Designing an antibody against barrier-to-autointegration factor A

The target is barrier-to-autointegration factor A: MSSTSQKHRDFVAEPMGEKSVQCLAGIGEALGHRLEEKGFDKAYVVLGQFLVLKKDEELFKEWLKDICSANAKQSRDCYGCLKEWCDAFL

The starting antibody Fv, with heavy (HC) and light (LC) chains each numbered sequentially: VH: QVQLQQSGPRLVRPSQTLSLTCAISGDSISKSGAWWSWIRQSPSRGLEWLGRTYVSSRIYNYYAVSVKSRITVNPDTSRNQFTLQLNSVTPEDTALYYCARSGGEGLSPLAFYYWGQGTLVTVSS VL: QSALTQPASVSGSPGQSITISCTGTSSDVEDYYSVSWYQQHPDKAPKVLLYDDSKRASGVSSRFSGSKSGNTASLTISGLQAEDQADYHCSSFLRGQRFVFGGGTKLTVL

In silico complex, binder last:
């Protein structure tokens, strides 16, 4: 059984508001800074890209790998976090 | 300091609608991060979460599966209160009803830190 | 009844440690995200003790500790005191923005 991180649980527990991109599961300080450099400084901006990709798991994970060098675990965690958030609040 | 003050009738007849109000003082119902819930307690079922609301640019409502067909939780920002409406009640809805807040001001949205005083509602003919 | 199973009662003597379990079904393990524990004295509203499985709420004695393994969460009270005699409830946040409570455990301090 894979465990859900505390970041994941915190993120999906409420509307994201103005939360930093680093609040997303799988996005630590290093990935967060790379995303910020590209203009993705808020979680809602990454959500925008996720929605543009129509929530497609493979397309989103590939984009995340391309834009900030996310590994497989980081990409999976971020996708899962956004997917669950959308199921609750979108 | 946040306080939750409950009001509403204590006796409701079967098939009628149970309506309770939770008035909030010491903070706003639209406080960022704060969720407002109704929870009831009976000897046969213990504590039972019924539903919650979150007030921002949108209103988000979530309800327990067991009551989702009969329940409405309505926030009222102008009066700084929220209400429980439970339709088509039966004697099994007899319980001590609480309103509660989770989250807000850095507190976890996953735990109930503030509780109203409780209102015992009896459903009987 | 409840999706979370607690023993109906437990007892202990002053100074002892006791543990109260809270078990979800195996089919719901992935849906149970965060366990909280509440203490309730007679005629009072519940008071939060722990959240996020093991974190203490502000002002709660370190005699209260929590853990979670598999689909079972545990509340441990060390150094039992007479004032610990109360009902104890677990709850879990679930996928889908919902909560469930256990049936409650009456702790008697003998």
């Amino acid at each position: 059984m894979s465990s859900t991180s505390q970041k994941h649980r915190d993120f999906v527990a409420e509307p994201m508001g103005e939360k930093s991109v680093q609040c997303l599961a799988g996005i630590g300080e290093a990935l967060g800074h790379r995303l910020e450099e590209k203009g993705f400084d808020k979680a809602y901006v990454v959500l925008g890209q996720f929605l543009v990709l129509k929530k497609d798991e493979e397309l989103f994970k590939e984009w995340l790998k391309d834009i900030c060098s996310a590994n497989a675990k980081q990409s999976r965690d971020c996708y899962g976090c956004l997917k669950e958030w959308c199921d609750a609040f979108l | 300091q946040v306080q939750l003050q409950q009001s509403g009738p204590r006796l409701v007849r079967p098939s009628q609608t149970l309506s309770l109000t939770c008035a909030i003082s010491g903070d706003s119902i639209s406080k960022s991060g704060a969720w407002w819930s109704w929870i009831r307690q009976s000897p046969s079922r213990g504590l039972e979460w019924l539903g919650r609301t979150y007030v921002s640019s949108r209103i988000y409502n979530y309800y327990a599966v067991s009551v989702k067909s009969r329940i409405t939780v309505n926030p009222d920002t102008s009066r700084n209160q929220f209400t429980l409406q439970l339709n088509s009640v039966t004697p099994e809805d007899t319980a001590l009803y609480y309103c509660a807040r989770s989250g807000g001001e850095g507190l976890s949205p996953l735990a109930f830190y503030y509780w109203g005083q409780g209102t015992l509602v009896t459903v009987s003919s | 009844q409840s999706a979370l199973t607690q023993p109906a009662s437990v007892s202990g003597s002053p100074g002892q440690s006791i543990t109260i379990s809270c078990t979800g079904t195996s089919s719901d393990v992935e849906d149970y995200y965060s366990v909280s524990w509440y203490q309730q004295h007679p005629d009072k509203a519940p008071k939060v003790l722990l959240y996020d499985d093991s974190k203490r709420a502000s002002g709660v004695s370190s005699r209260f500790s929590g853990s979670k393994s598999g689909n079972t969460a545990s509340l441990t009270i060390s150094g039992l005191q007479a004032e610990d005699q109360a009902d104890y409830h677990c709850s879990s946040f679930l996928r889908g923005q919902r909560f469930v409570f256990g049936g409650g455990t009456k702790l008697t301090v003998l």

All structures and binding outcomes here are computed predictions, and none has been measured in the lab.

Problem: What does HC Y54→Q do in CDR-H2?

Solution: Predicted binding stays about the same. The tyrosine ring rests against target P15, which glutamine only grazes. Small gains and losses elsewhere accompany the swap, so the ring's contact may be modest or offset. The start remains the incumbent.

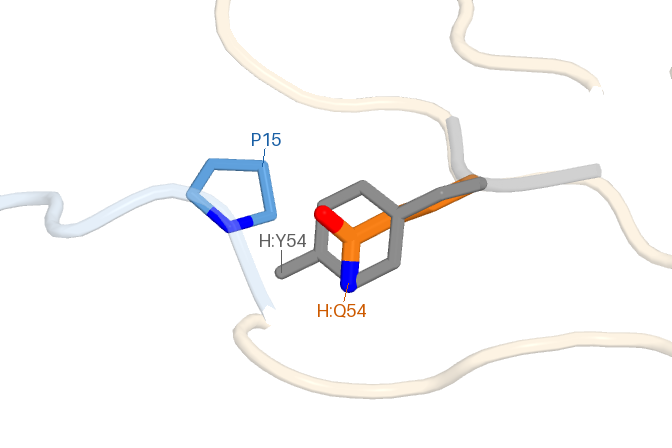
HC Y54→Q beside target P15, with the old side chain gray, the new one orange and target residues blue. Only one of the repeated predictions is pictured each time, with dashes for its possible hydrogen bonds; some don't hold up in repeat predictions, and the text doesn't count them.

Problem: How does LC R95→N fare in CDR-L3?

Solution: This variant is predicted to bind far worse. Arginine forms a salt bridge with target E84, which short, neutral asparagine cannot do. The new complex cannot be placed reliably, however, so the cause is uncertain.

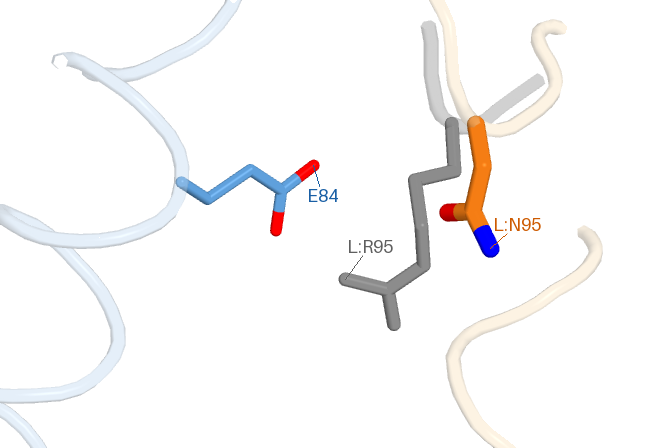
LC R95→N near target E84, laid onto the earlier design's pose.

Problem: What about reversing the charge with LC R95→E?

Solution: Expected binding hardly changes, and the incumbent stays. The salt bridge gives way to a negative charge beside target E84, which should be repulsive. The bridge therefore seems dispensable, and the contacts do not explain why asparagine fares so much worse.

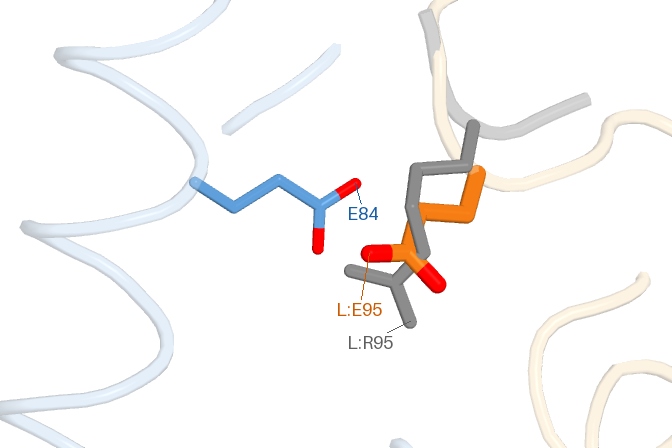
LC R95→E beside target E84.

Problem: What comes of HC R58→M / LC S34→G, in CDR-H2 and CDR-L1?

Solution: The pair is predicted to bind better and becomes the incumbent. Arginine's hydrogen bond to the backbone of target F89 goes, and methionine finds no lasting partner. Glycine, like serine, only brushes target R9. HC L110 also eases off target A13, and LC Y33 loses a backbone hydrogen bond to target R9. These losses do not explain a gain, and neither swap can be credited alone.

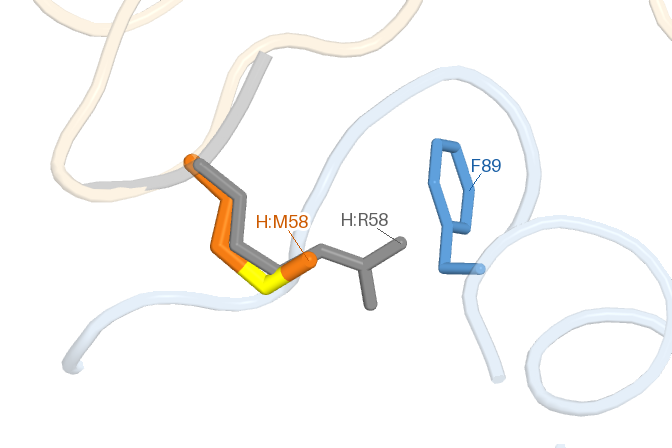
HC R58→M near target F89.

Problem: How does LC Y32→V / LC R95→K, in CDR-L1 and CDR-L3, compare?

Solution: It is expected to be a much weaker binder. Tyrosine lies against target M1, while the smaller valine just reaches target S2, and LC V29 loses its hold on M1 too. Lysine keeps the positive charge but not the salt bridge to target E84. Either swap, or both, could be responsible.

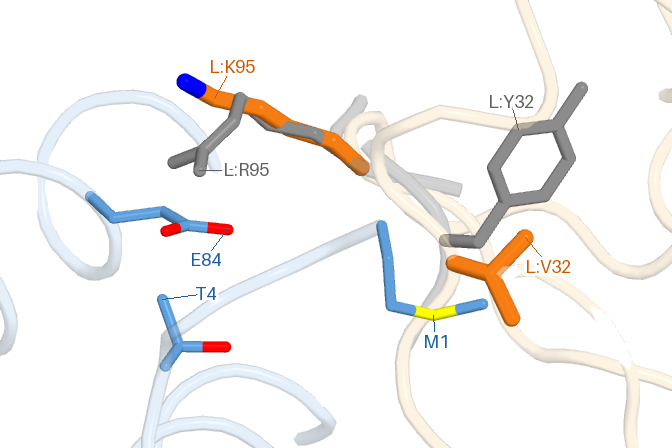
LC Y32→V / LC R95→K with target M1, T4 and E84.

Problem: What happens with a larger ring in CDR-H2, HC Y54→W?

Solution: The variant is expected to be a stronger binder, and the swap is kept. Tyrosine covers only target P15, whereas tryptophan spans both E14 and P15. Its broader face probably suits this target loop, where proline offers a nonpolar surface. The gain comes even though LC R95 loses its salt bridge to target E84.

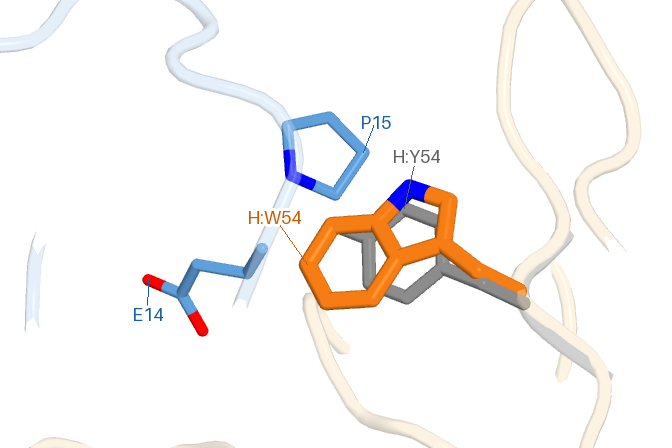
HC Y54→W with target E14 and P15.

Problem: What does LC Y33→R do in CDR-L1?

Solution: It is predicted to bind worse. Tyrosine lies against target R9, V12 and E84 and hydrogen bonds to E84. Arginine keeps the R9 contact and forms a salt bridge with E84, but gives up the packing against V12 and E84. New salt bridges from LC D52 and D53 to target R9 do not compensate, suggesting that the ring's fit matters more than charge pairing.

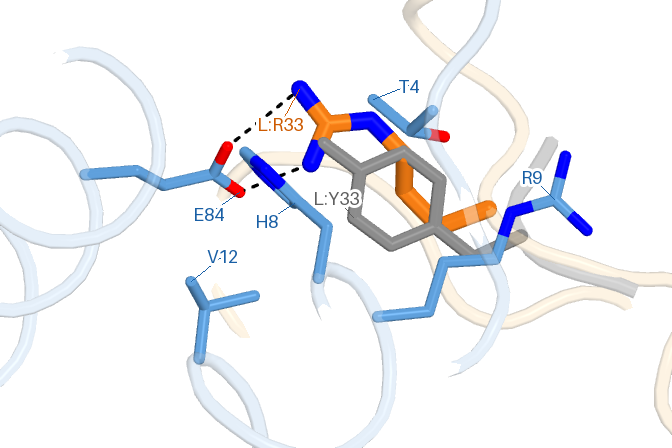
LC Y33→R among target T4, H8, R9, V12 and E84.

Problem: How does LC F93→W fare in CDR-L3?

Solution: A weaker binder is expected. Both rings sit against target A13, and the salt bridge between LC R95 and target E84 returns, so the contacts show no obvious loss. Tryptophan's extra bulk may be awkward in a space that phenylalanine already fills.

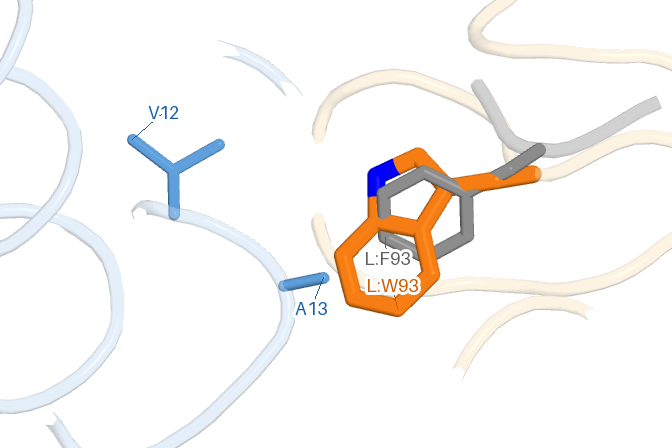
LC F93→W beside target V12 and A13.

Problem: What is the effect of HC L110→M in CDR-H3?

Solution: This variant is predicted to bind better and takes over as the incumbent. Leucine only skims target Q6, R9 and A13, while methionine settles against R9, D10 and A13. Its unbranched, flexible chain probably follows this face of the target helix more closely than branched leucine can.

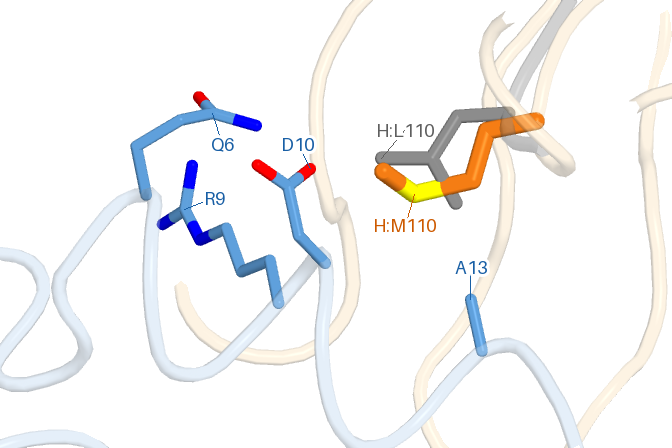
HC L110→M with target Q6, R9, D10 and A13.

Problem: What happens when LC Y32→F removes a hydroxyl from CDR-L1?

Solution: The prediction is essentially unchanged, so tyrosine stays. Either ring makes only glancing contact with target R9, and the hydroxyl appears to contribute little.

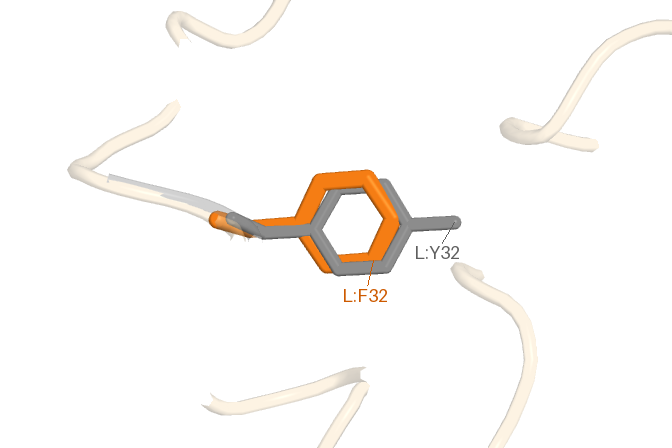
LC Y32→F, with no target residue close enough to be drawn.

Problem: What comes of HC G33→R / LC F93→N, in CDR-H1 and CDR-L3?

Solution: Together they are predicted to bind worse. Where glycine scarcely reaches target E14, arginine forms a salt bridge with it and a hydrogen bond to the backbone of target P15, but also approaches the positive target K19. Asparagine loses phenylalanine's contact with target A13, and HC P109 comes off target E14. Lost packing and repulsion may outweigh the new bonds, though the two swaps cannot be separated.

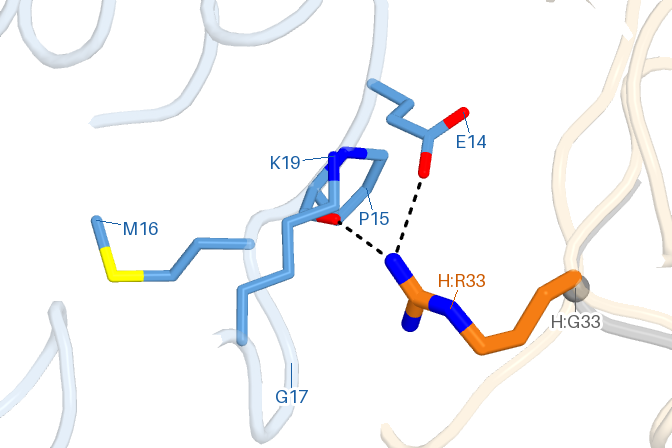
HC G33→R with target E14, P15, M16, G17 and K19.

Problem: How does the small, polar LC Y32→N compare?

Solution: It is expected to be a weaker binder. Tyrosine's faint contact with target R9 disappears, although LC R95 regains its bridge to target E84. So little direct contact hardly explains the drop. Since phenylalanine is tolerated, a ring here may help shape CDR-L1.

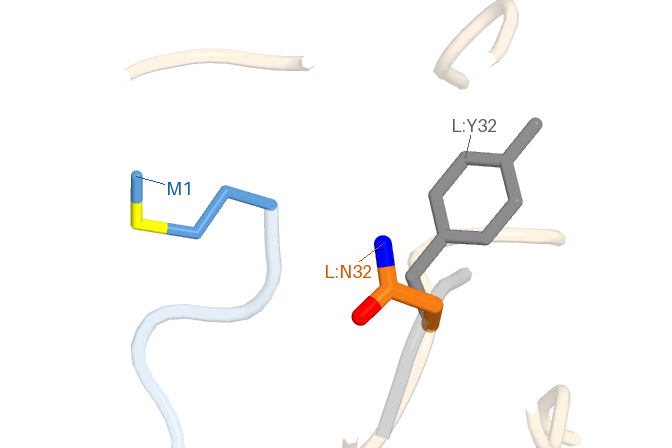
LC Y32→N near target M1.

Problem: What does LC Q97→P do in CDR-L3?

Solution: The variant is predicted to bind far worse. Glutamine hydrogen bonds to the backbone of target V12 and leans on target A88, linking two helical stretches. With proline, no reliable bound arrangement emerges. Proline cannot donate that hydrogen bond and restricts the loop's backbone, either of which could matter.

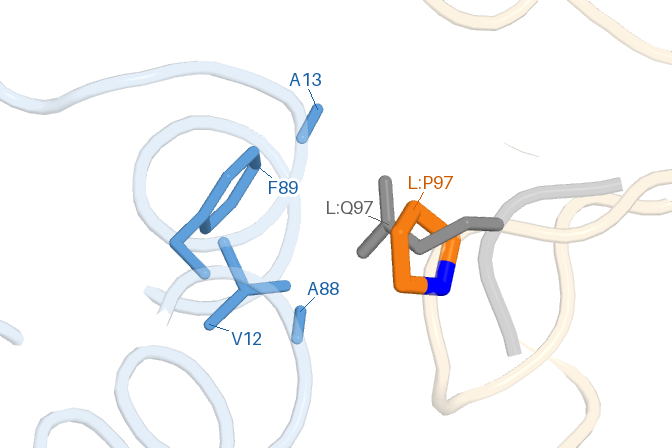
LC Q97→P with target V12, A13, A88 and F89.

Problem: What about HC W54→Y / LC Q97→L?

Solution: A much weaker binder is expected. Tyrosine keeps target P15 but loses E14. Leucine nestles against target A13, A88 and F89, yet its side chain cannot hydrogen bond to the V12 backbone. Nearby, HC W35 loses its hydrogen bond to the backbone of target A13, HC P109 leaves target E14 and HC M110 leaves target A13. This variant alone cannot divide the blame.

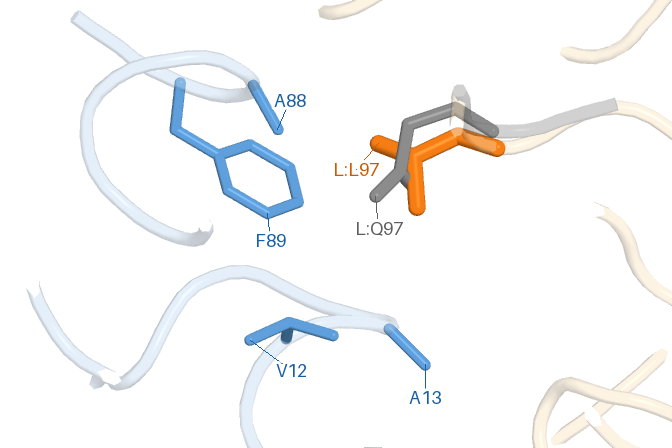
LC Q97→L with target V12, A13, A88 and F89.

Problem: How does HC W54→Y fare by itself?

Solution: It is predicted to bind worse. The smaller ring again holds target P15 without E14, and a new hydrogen bond from LC E30 to the backbone of target T4 does not make up the difference. The drop is smaller than with the previous pair, implying that LC Q97→L adds a cost of its own.

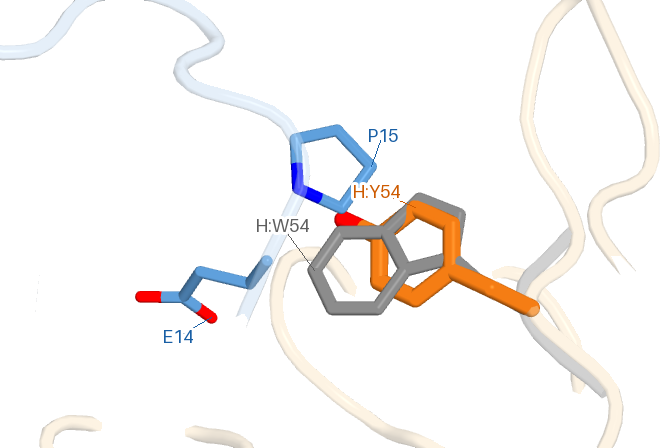
HC W54→Y with target E14 and P15.

Problem: What does the combination HC W54→Y / LC Q97→P give?

Solution: It is expected to be a far weaker binder. The incumbent's tryptophan covers target E14 and P15, and its glutamine links target V12 and A88, but the variant's placement is too uncertain to read new contacts. The result agrees with each swap's effect alone.

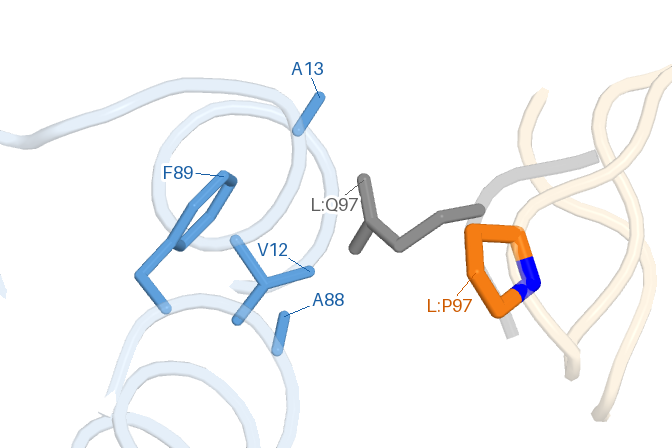
LC Q97→P with target V12, A13, A88 and F89, laid onto the earlier design's pose.

Problem: What happens with LC G34→Y / LC F93→E, in CDR-L1 and CDR-L3?

Solution: The pair is predicted to bind far worse. Glycine only brushes target R9, whereas tyrosine presses against target Q6 and R9 and hydrogen bonds to Q6. Glutamate, however, loses phenylalanine's contact with target A13, while LC Y33 loses its packing against target V12 and E84, and HC P109 leaves target E14. The new ring may crowd its neighbor, or the charge may suit a nonpolar spot poorly, but neither effect is isolated.

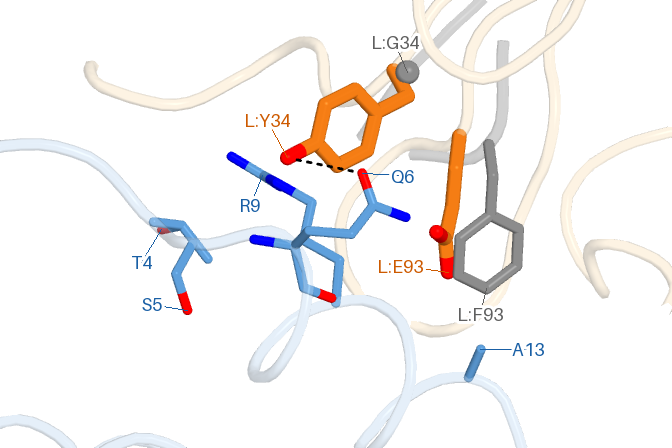
LC G34→Y / LC F93→E with target T4, S5, Q6, R9 and A13.

The best design overall carries HC Y54→W / HC R58→M / HC L110→M / LC S34→G. It is predicted to bind far better than the start, with a confidently modelled interface.

Its sequence is: VH: QVQLQQSGPRLVRPSQTLSLTCAISGDSISKSGAWWSWIRQSPSRGLEWLGRTWVSSMIYNYYAVSVKSRITVNPDTSRNQFTLQLNSVTPEDTALYYCARSGGEGLSPMAFYYWGQGTLVTVSS VL: QSALTQPASVSGSPGQSITISCTGTSSDVEDYYGVSWYQQHPDKAPKVLLYDDSKRASGVSSRFSGSKSGNTASLTISGLQAEDQADYHCSSFLRGQRFVFGGGTKLTVL

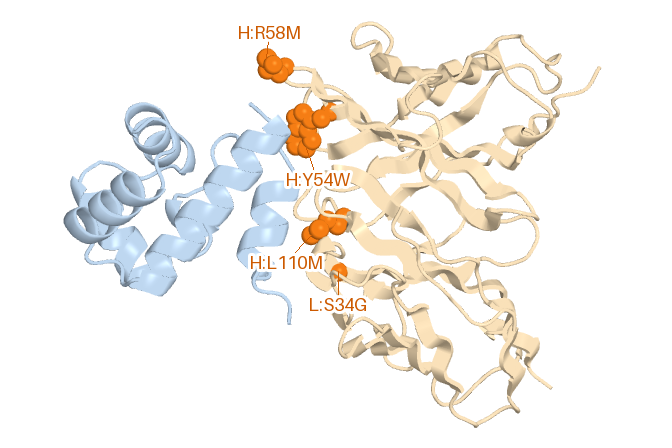
The final complex, with the target pale blue, the binder pale orange and side chains that differ from the start as orange spheres.

For this target, the predictions favor close packing along the helix from R9 to A13 and the following loop at E14 and P15. That means a broad tryptophan at HC 54 and a flexible methionine at HC 110. They also favor glutamine at LC 97, which bonds to the backbone of target V12, tyrosine over arginine at LC 33, and phenylalanine over tryptophan at LC 93. Either tyrosine or phenylalanine serves at LC 32, while HC M58 and LC G34 are supported only as a pair. HC W35, Y60, Y62 and P109 add modelled contacts across target A13 to P15, A88 and F89, though no variant tests them.

The predictions argue against proline or leucine at LC 97, asparagine at LC 32 or LC 95, and the paired swaps that remove the ring at LC 93. They give little reason to chase salt bridges, since several variants gain one and are still expected to bind worse. What they most consistently favor is side chains that fit the target's surface while preserving the hydrogen bond to its V12 backbone.